The target was the bacterial 3-oxoacyl-[acyl-carrier-protein] reductase FabG.

Target sequence: MEKQLDGYVAIVTGSTKGIGKAIAKDFAMKGADVVVIGTNKERAEKVVKELEQLGSKSFYKILDVSDFDAVHQAMDKVLQKMGKIDILVNNAGITKDNLLMKMSE

Starting minibinder: EEERRLALRARLGSERVRIGGEEYPVNFYLRARSGSREQEVRLFQLSDDEESRRRFLAFAEVLYESIRRVLEERGDEEALRELDRAWEEFLRNQ

Computed backbone of the complex, before any changes:
């Protein structure tokens, strides 16, 4: 049985706790490879281990989403490691219009 | 004076956003507010082609189901009704 998100790569910001973590786990359960974005290394490591146990090719980046250069570099590294990015879920707890504009560079 | 109730809105945006130098059509998103805190979940399509639109819709469905499950666990029946209504409206506009 093919999973609904098999072969897709998702980035989920704010995914080390709360609803963002739940989203990341559900994506992984449906077959997606998920990149975890957060600010706490210990929580991010724990989430990645949980996603790997669900079969996801996963890793994390510790990232302040207001840091323009870091966001750009993180996206480049995701492309390098995963070959593509299919979807972005922006769930960092606070909406910042600047993040979207900066990522479009 | 702080609102304790979560207020959820899903909306189909006609907004286009730039990511990685490319412009993308957008958006399923939900905004939740509890007191003075606000949290927003946005889902962005990162390629502008027919296959990417299909992928976007698949992700949006899983996102909806994930948020719905969290609201069910909280017992937040008003937020569930608002989420389901917004999801139906989103589907109708696809």

None of these binders was made or assayed, so every structure and binding effect is a prediction.

The first mutant changed binder Glu22 to Gly, at a strand position with no steady target contact. It was predicted to be tolerated. Glycine made no contact either, so the position seemed to matter little to the interface. The starting design remained the running best, since only improvements were carried forward.

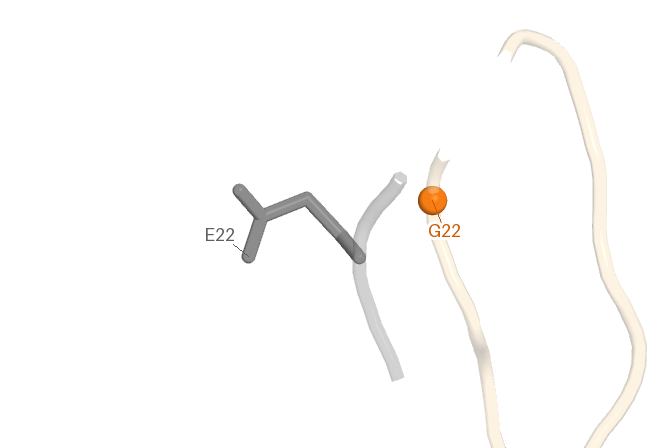
Glu22 to Gly, with the old binder overlaid on the new pose and no target residue nearby; close-ups show old side chains gray, new ones orange and target residues blue. Throughout, dashed lines are the polar contacts of just the one model drawn; some don't hold up in repeat predictions, and the text doesn't count them.

Binder Ala32 to Leu was combined with Glu40 to Val. Ala32 had no steady contact, and Glu40 only grazed target Asn90 and Asn91. This mutant scored above the start and became the running best. Leu32 packed against target Ile19, Val40 made a backbone hydrogen bond with target Ala92, and the shifted pose brought binder Val17 and Ile19 against target Phe68. Added nonpolar surface and valine's preference for strands may both have helped.

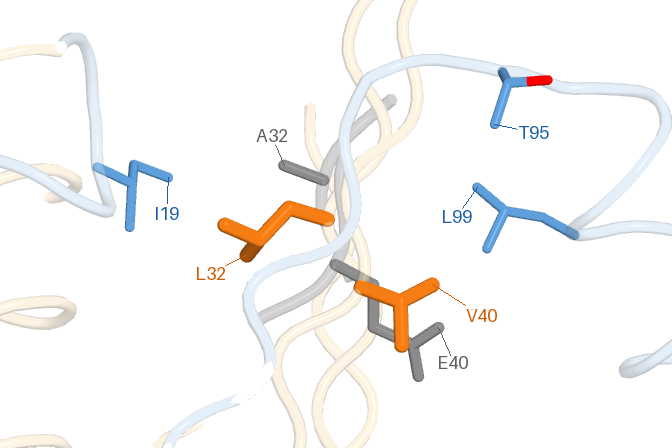
Glu40 to Val and Ala32 to Leu, with target Ile19, Thr95 and Leu99.

Binder Arg42 to Phe came with Arg69 to Tyr. Arg42 had a backbone hydrogen bond with target Asn90, and Arg69 a salt bridge with target Asp26. The pair was predicted to be damaging. Phe42 kept the backbone bond and reached target Val89, but Tyr69 made no steady contact, and the packing on target Phe68 disappeared. Losing the charge opposite Asp26 was one plausible cause.

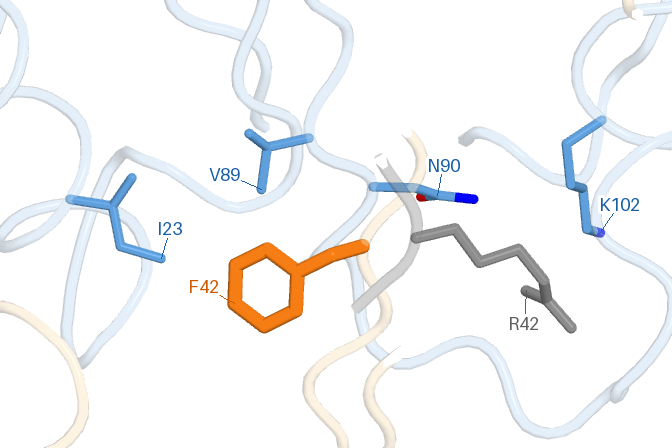
Arg42 to Phe, with target Ile23, Val89, Asn90 and Lys102.

Binder Arg33 to Leu altered a strand residue that had no steady target contact. The mutant scored far below the running best. No reliable pose emerged, leaving no contacts to explain the drop.

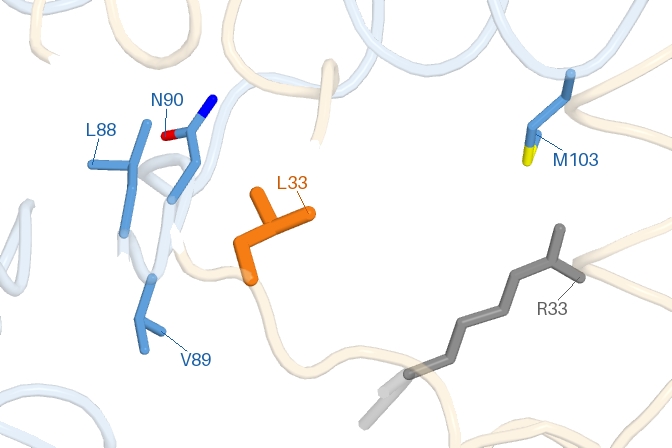
Arg33 to Leu, overlaid on the earlier design's pose, with target Leu88, Val89, Asn90 and Met103.

Binder Leu43 to Arg was paired with Arg55 to Lys. Leu43 lay against target Ile87, while Arg55 packed against target Tyr8 and formed a salt bridge with Asp86. The result was inferior by the score. Arg43 still touched Ile87, but Lys55 kept only Tyr8, and both the backbone bond to target Asn90 and the packing on Phe68 were lost. A charge beside nonpolar Ile87 may have unsettled the strand pairing.

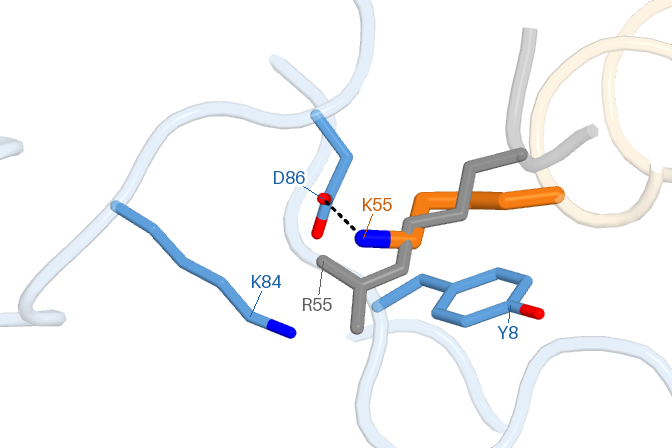
Arg55 to Lys, with target Tyr8, Lys84 and Asp86.

Another mutant took binder Arg55 to Ile and Ala58 to His. Arg55 engaged target Tyr8 and Asp86, whereas Ala58 merely brushed target Gln4 and Leu5. These mutations were predicted to be tolerated, leaving the running best unchanged. Ile55 retained Tyr8, and His58 packed against Gln4. The salt bridge with Asp86 was apparently dispensable, or else offset by the histidine.

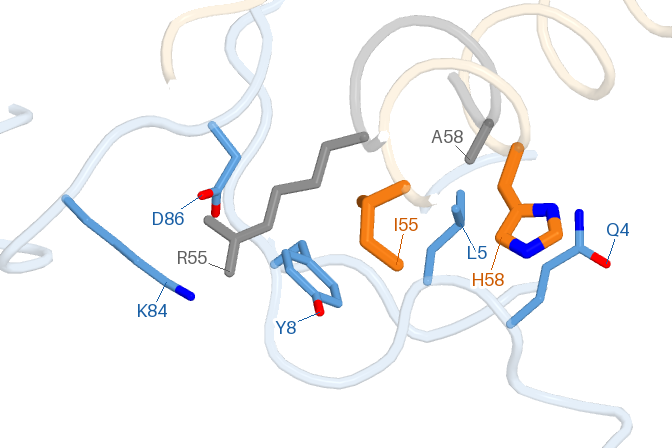
Arg55 to Ile and Ala58 to His, with target Gln4, Leu5, Tyr8, Lys84 and Asp86.

Binder Val17 to Ile lengthened a side chain on the first strand that rested against target Phe68. Superior by the score, this mutant became the running best. Ile17 reached target His72 and Leu88 as well as Phe68, while binder Ile19 gave up several contacts nearby. As the pose shifted, binder Leu46 gained a backbone hydrogen bond with target Asp86, and binder Ile67 met target Ile19. The extra carbon probably filled a largely nonpolar patch better while preserving a branched shape suited to strands.

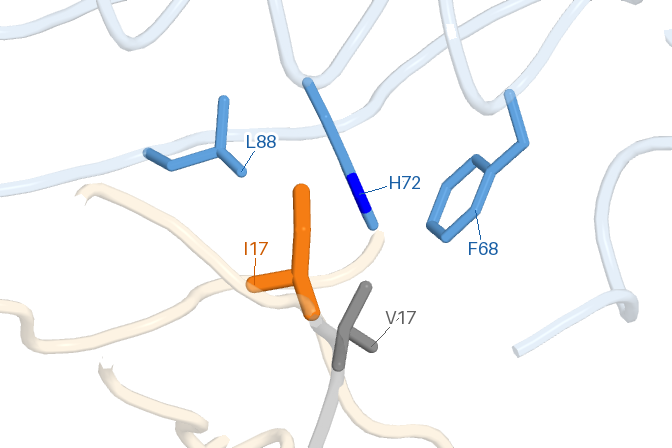
Val17 to Ile, with the old binder overlaid on the new pose, beside target Phe68, His72 and Leu88.

Binder Arg33 to Glu reversed the charge at a position still lacking steady target contact. It was predicted to be severely damaging. Glu33 made no contact either, yet the pose moved, costing the backbone bond to target Asp86 and helix packing on target Ile19. Since leucine had also fared badly, arginine may have supported the binder's own fold, though the contacts could not show this.

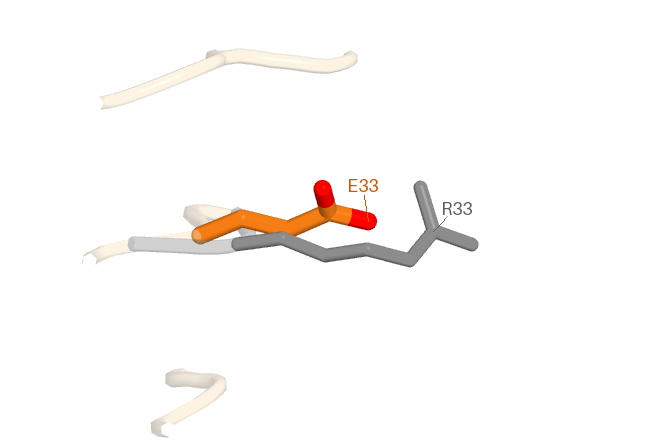
Arg33 to Glu, with no target residue close enough to draw.

Binder Arg33 to Glu was then combined with Phe44 to Tyr. Unlike the noncontacting Arg33, Phe44 both packed against target Leu88 and hydrogen-bonded to its backbone. The mutant scored below the running best. Glu33 remained out of contact, Tyr44 left Leu88 for target Leu99, and binder Glu38 lost a backbone bond with target Ile94. The strand pairing seemed disturbed, but why the drop was smaller than with Glu33 alone was unclear.

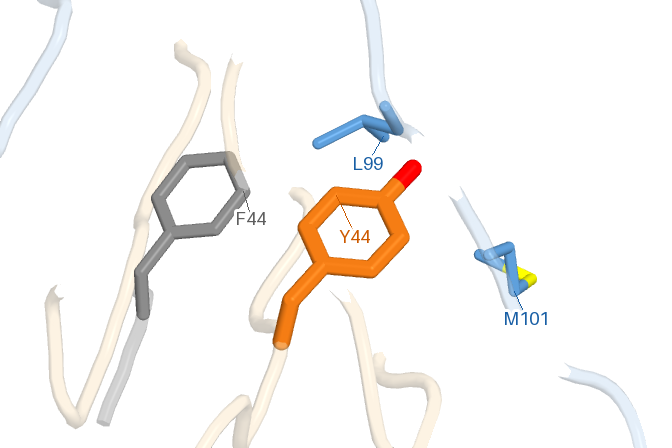
Phe44 to Tyr, with the old binder overlaid on the new pose, beside target Leu99 and Met101.

Binder Phe44 to Tyr, at the contact with target Leu88, was also tried with Arg4 to Glu, on the first helix and without steady contact. By the score, this pair was inferior. Tyr44 kept both interactions with Leu88 and Glu4 made none, but binder Ile67 slipped off target Ile19. The contacts did not reveal which mutation was responsible.

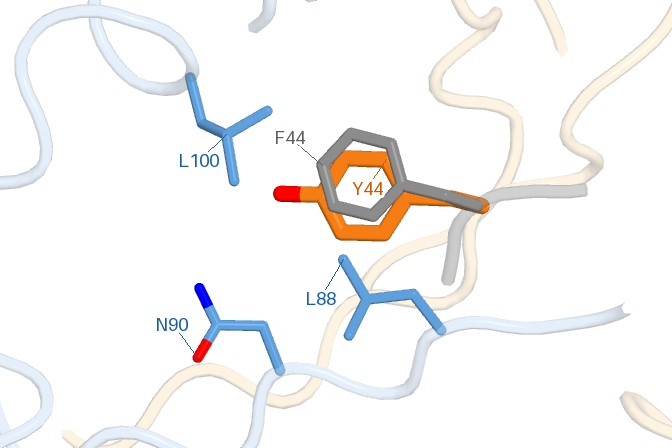
Phe44 to Tyr, with target Leu88, Asn90 and Leu100.

Binder Phe44 to Tyr next accompanied Arg74 to Ala. Phe44 sat against target Leu88, and Arg74 lightly touched target Gly18 and Ile19. The combination was predicted to be damaging. Tyr44 held Leu88 and added target Asn90, Ala74 made no steady contact, and backbone bonds to target Ile94 and Asp86 vanished. Every Tyr44 mutant had scored lower, suggesting that the hydroxyl suited this site poorly, although it was never tested alone.

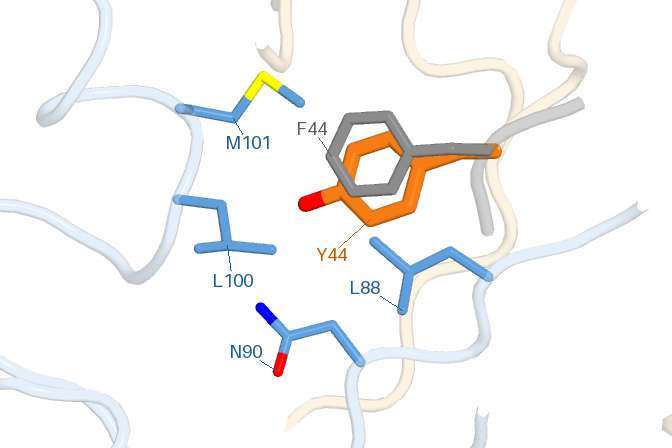
Phe44 to Tyr, with target Leu88, Asn90, Leu100 and Met101.

Binder Leu8 to Lys and Glu15 to Tyr changed a helix residue and a loop residue, neither in steady contact with the target. The mutant scored about level with the running best and was not kept. Lys8 stayed out of contact, while Tyr15 packed against target Met103. That peripheral contact seemed to add little.

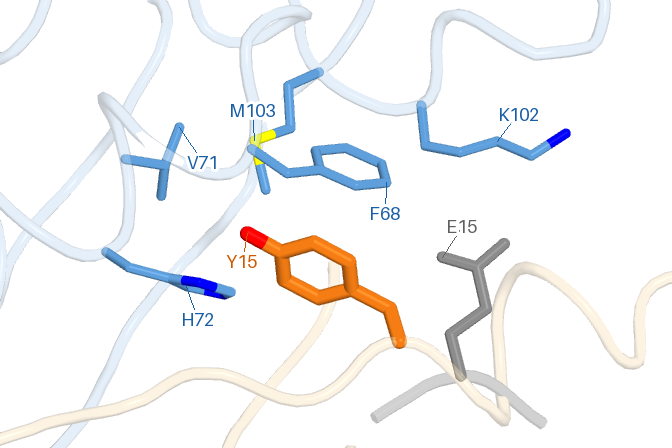
Glu15 to Tyr, with target Phe68, Val71, His72, Lys102 and Met103.

Binder Gln39 to Met came with Arg55 to Phe. Gln39 hydrogen-bonded to target Asn91. Arg55, in this pose, formed a salt bridge with target Glu2, hydrogen-bonded to the backbone of Asp6 and packed against Tyr8. The mutant scored below the running best. Met39 touched target Ile19, Phe55 lay against target Tyr8, Asp86 and Ile87, and the backbone bond to target Ile94 was lost. The new packing apparently did not repay the missing polar bonds.

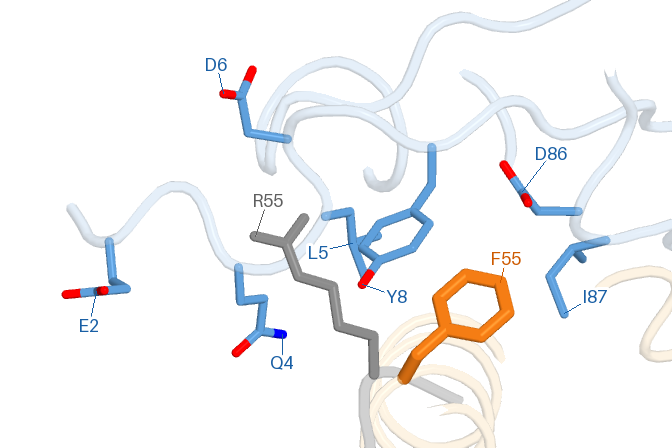
Arg55 to Phe, with target Glu2, Gln4, Leu5, Asp6, Tyr8, Asp86 and Ile87.

Binder Arg16 to Phe was paired with Phe59 to Arg. Arg16 only skimmed target Phe68, whereas Phe59 nestled among target Leu5, Tyr8, Phe27 and Ile87. The result was far inferior by the score. The binder took a different pose, with Phe16 against target Leu100 and Lys102, and Arg59 touching only Tyr8. Putting a charge into a hydrophobic pocket was the likelier cause.

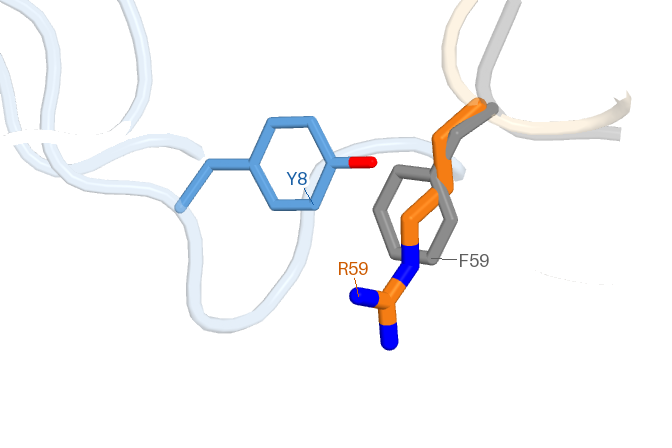
Phe59 to Arg, with the old binder overlaid on the new pose, beside target Tyr8.

Binder Arg42 to Ala was combined with Phe59 to Leu. Arg42 paired through its backbone with target Asn90, and Phe59 occupied the pocket of target Leu5, Tyr8, Phe27 and Ile87. This mutant was predicted to be advantageous and became the running best. Ala42 kept the backbone bond, and Leu59 kept all its pocket contacts except Tyr8. Binder Gln45 now hydrogen-bonded to that tyrosine, and binder Ser47 to the backbone of target Asp86. Smaller side chains may have let the strand and helix settle more favorably.

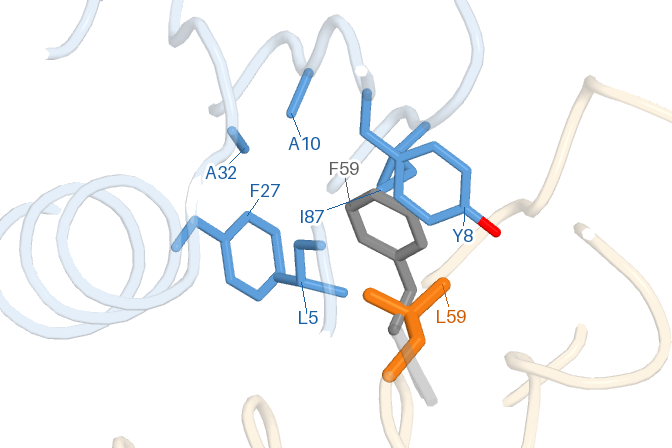
Phe59 to Leu, with target Leu5, Tyr8, Ala10, Phe27, Ala32 and Ile87.

Binder Ala7 to Arg came with the reversion Ala42 to Arg. Ala7 had no steady contact, and Ala42 had its backbone bond with target Asn90. The pair scored below the running best. Arg7 made no contact and Arg42 kept the bond, so the contacts offered no explanation.

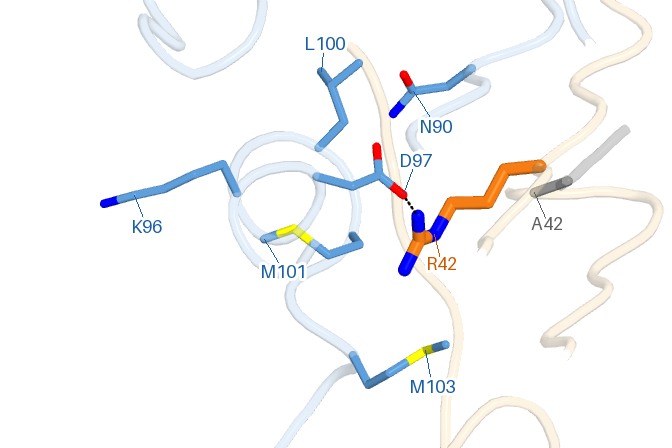
Ala42 to Arg, with target Asn90, Lys96, Asp97, Leu100, Met101 and Met103.

Binder Ala42 to Arg was also made alone, at the residue paired with target Asn90. It was predicted to be damaging. That bond survived, but binder Val40 lost its backbone bond with target Ala92, and binder Leu63 left target Val89. This isolated a preference for alanine over arginine in this design, perhaps because the long, charged side chain hindered the neighboring strand pairing.

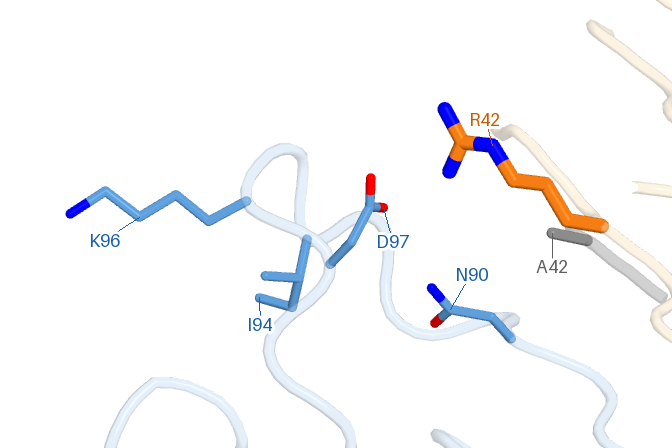
Ala42 to Arg, with target Asn90, Ile94, Lys96 and Asp97.

The overall best carried Val17 to Ile, Ala32 to Leu, Glu40 to Val, Arg42 to Ala and Phe59 to Leu. It scored far above the start, with a confidently predicted interface.

Final sequence: EEERRLALRARLGSERIRIGGEEYPVNFYLRLRSGSREQVVALFQLSDDEESRRRFLALAEVLYESIRRVLEERGDEEALRELDRAWEEFLRNQ

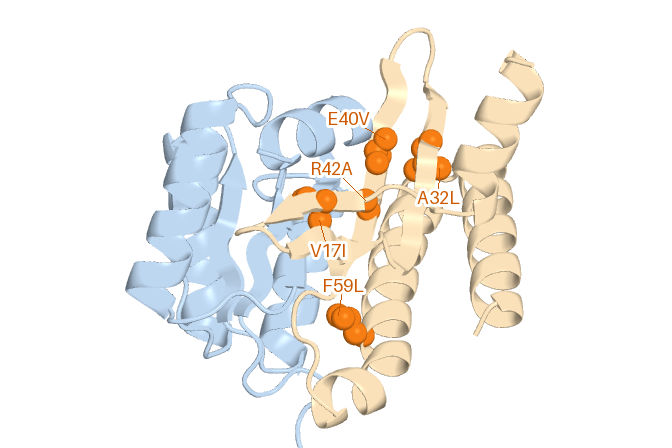
The final complex, with the target pale blue, the binder pale orange and side chains that differ from the start as orange spheres.

The predictions favored a binder strand and adjoining loop paired along the target's backbone: Val40 with target Ala92, Ala42 with Asn90, Phe44 with Leu88, and Leu46 and Ser47 with Asp86. Alanine was preferred to arginine at binder position 42, and isoleucine to valine at 17. Beside that strand, they favored a nonpolar helix face, with binder Leu59 against target Leu5, Phe27 and Ile87, and binder Val62, Leu63, Ile67 and Val70 covering target Phe27, Ile23 and Ile19. Polar side chains lined the edges: binder Gln39 at target Asn91, Gln45 at Tyr8, and Ser66 and Arg69 at Asp26.

The clearest thing to avoid was replacing binder Arg33, despite its lack of target contact. On the weaker evidence of paired mutations, the predictions also disfavored arginine at binder positions 43 and 59, tyrosine at 44, and loss of the polar contacts made by binder Gln39 and Arg69.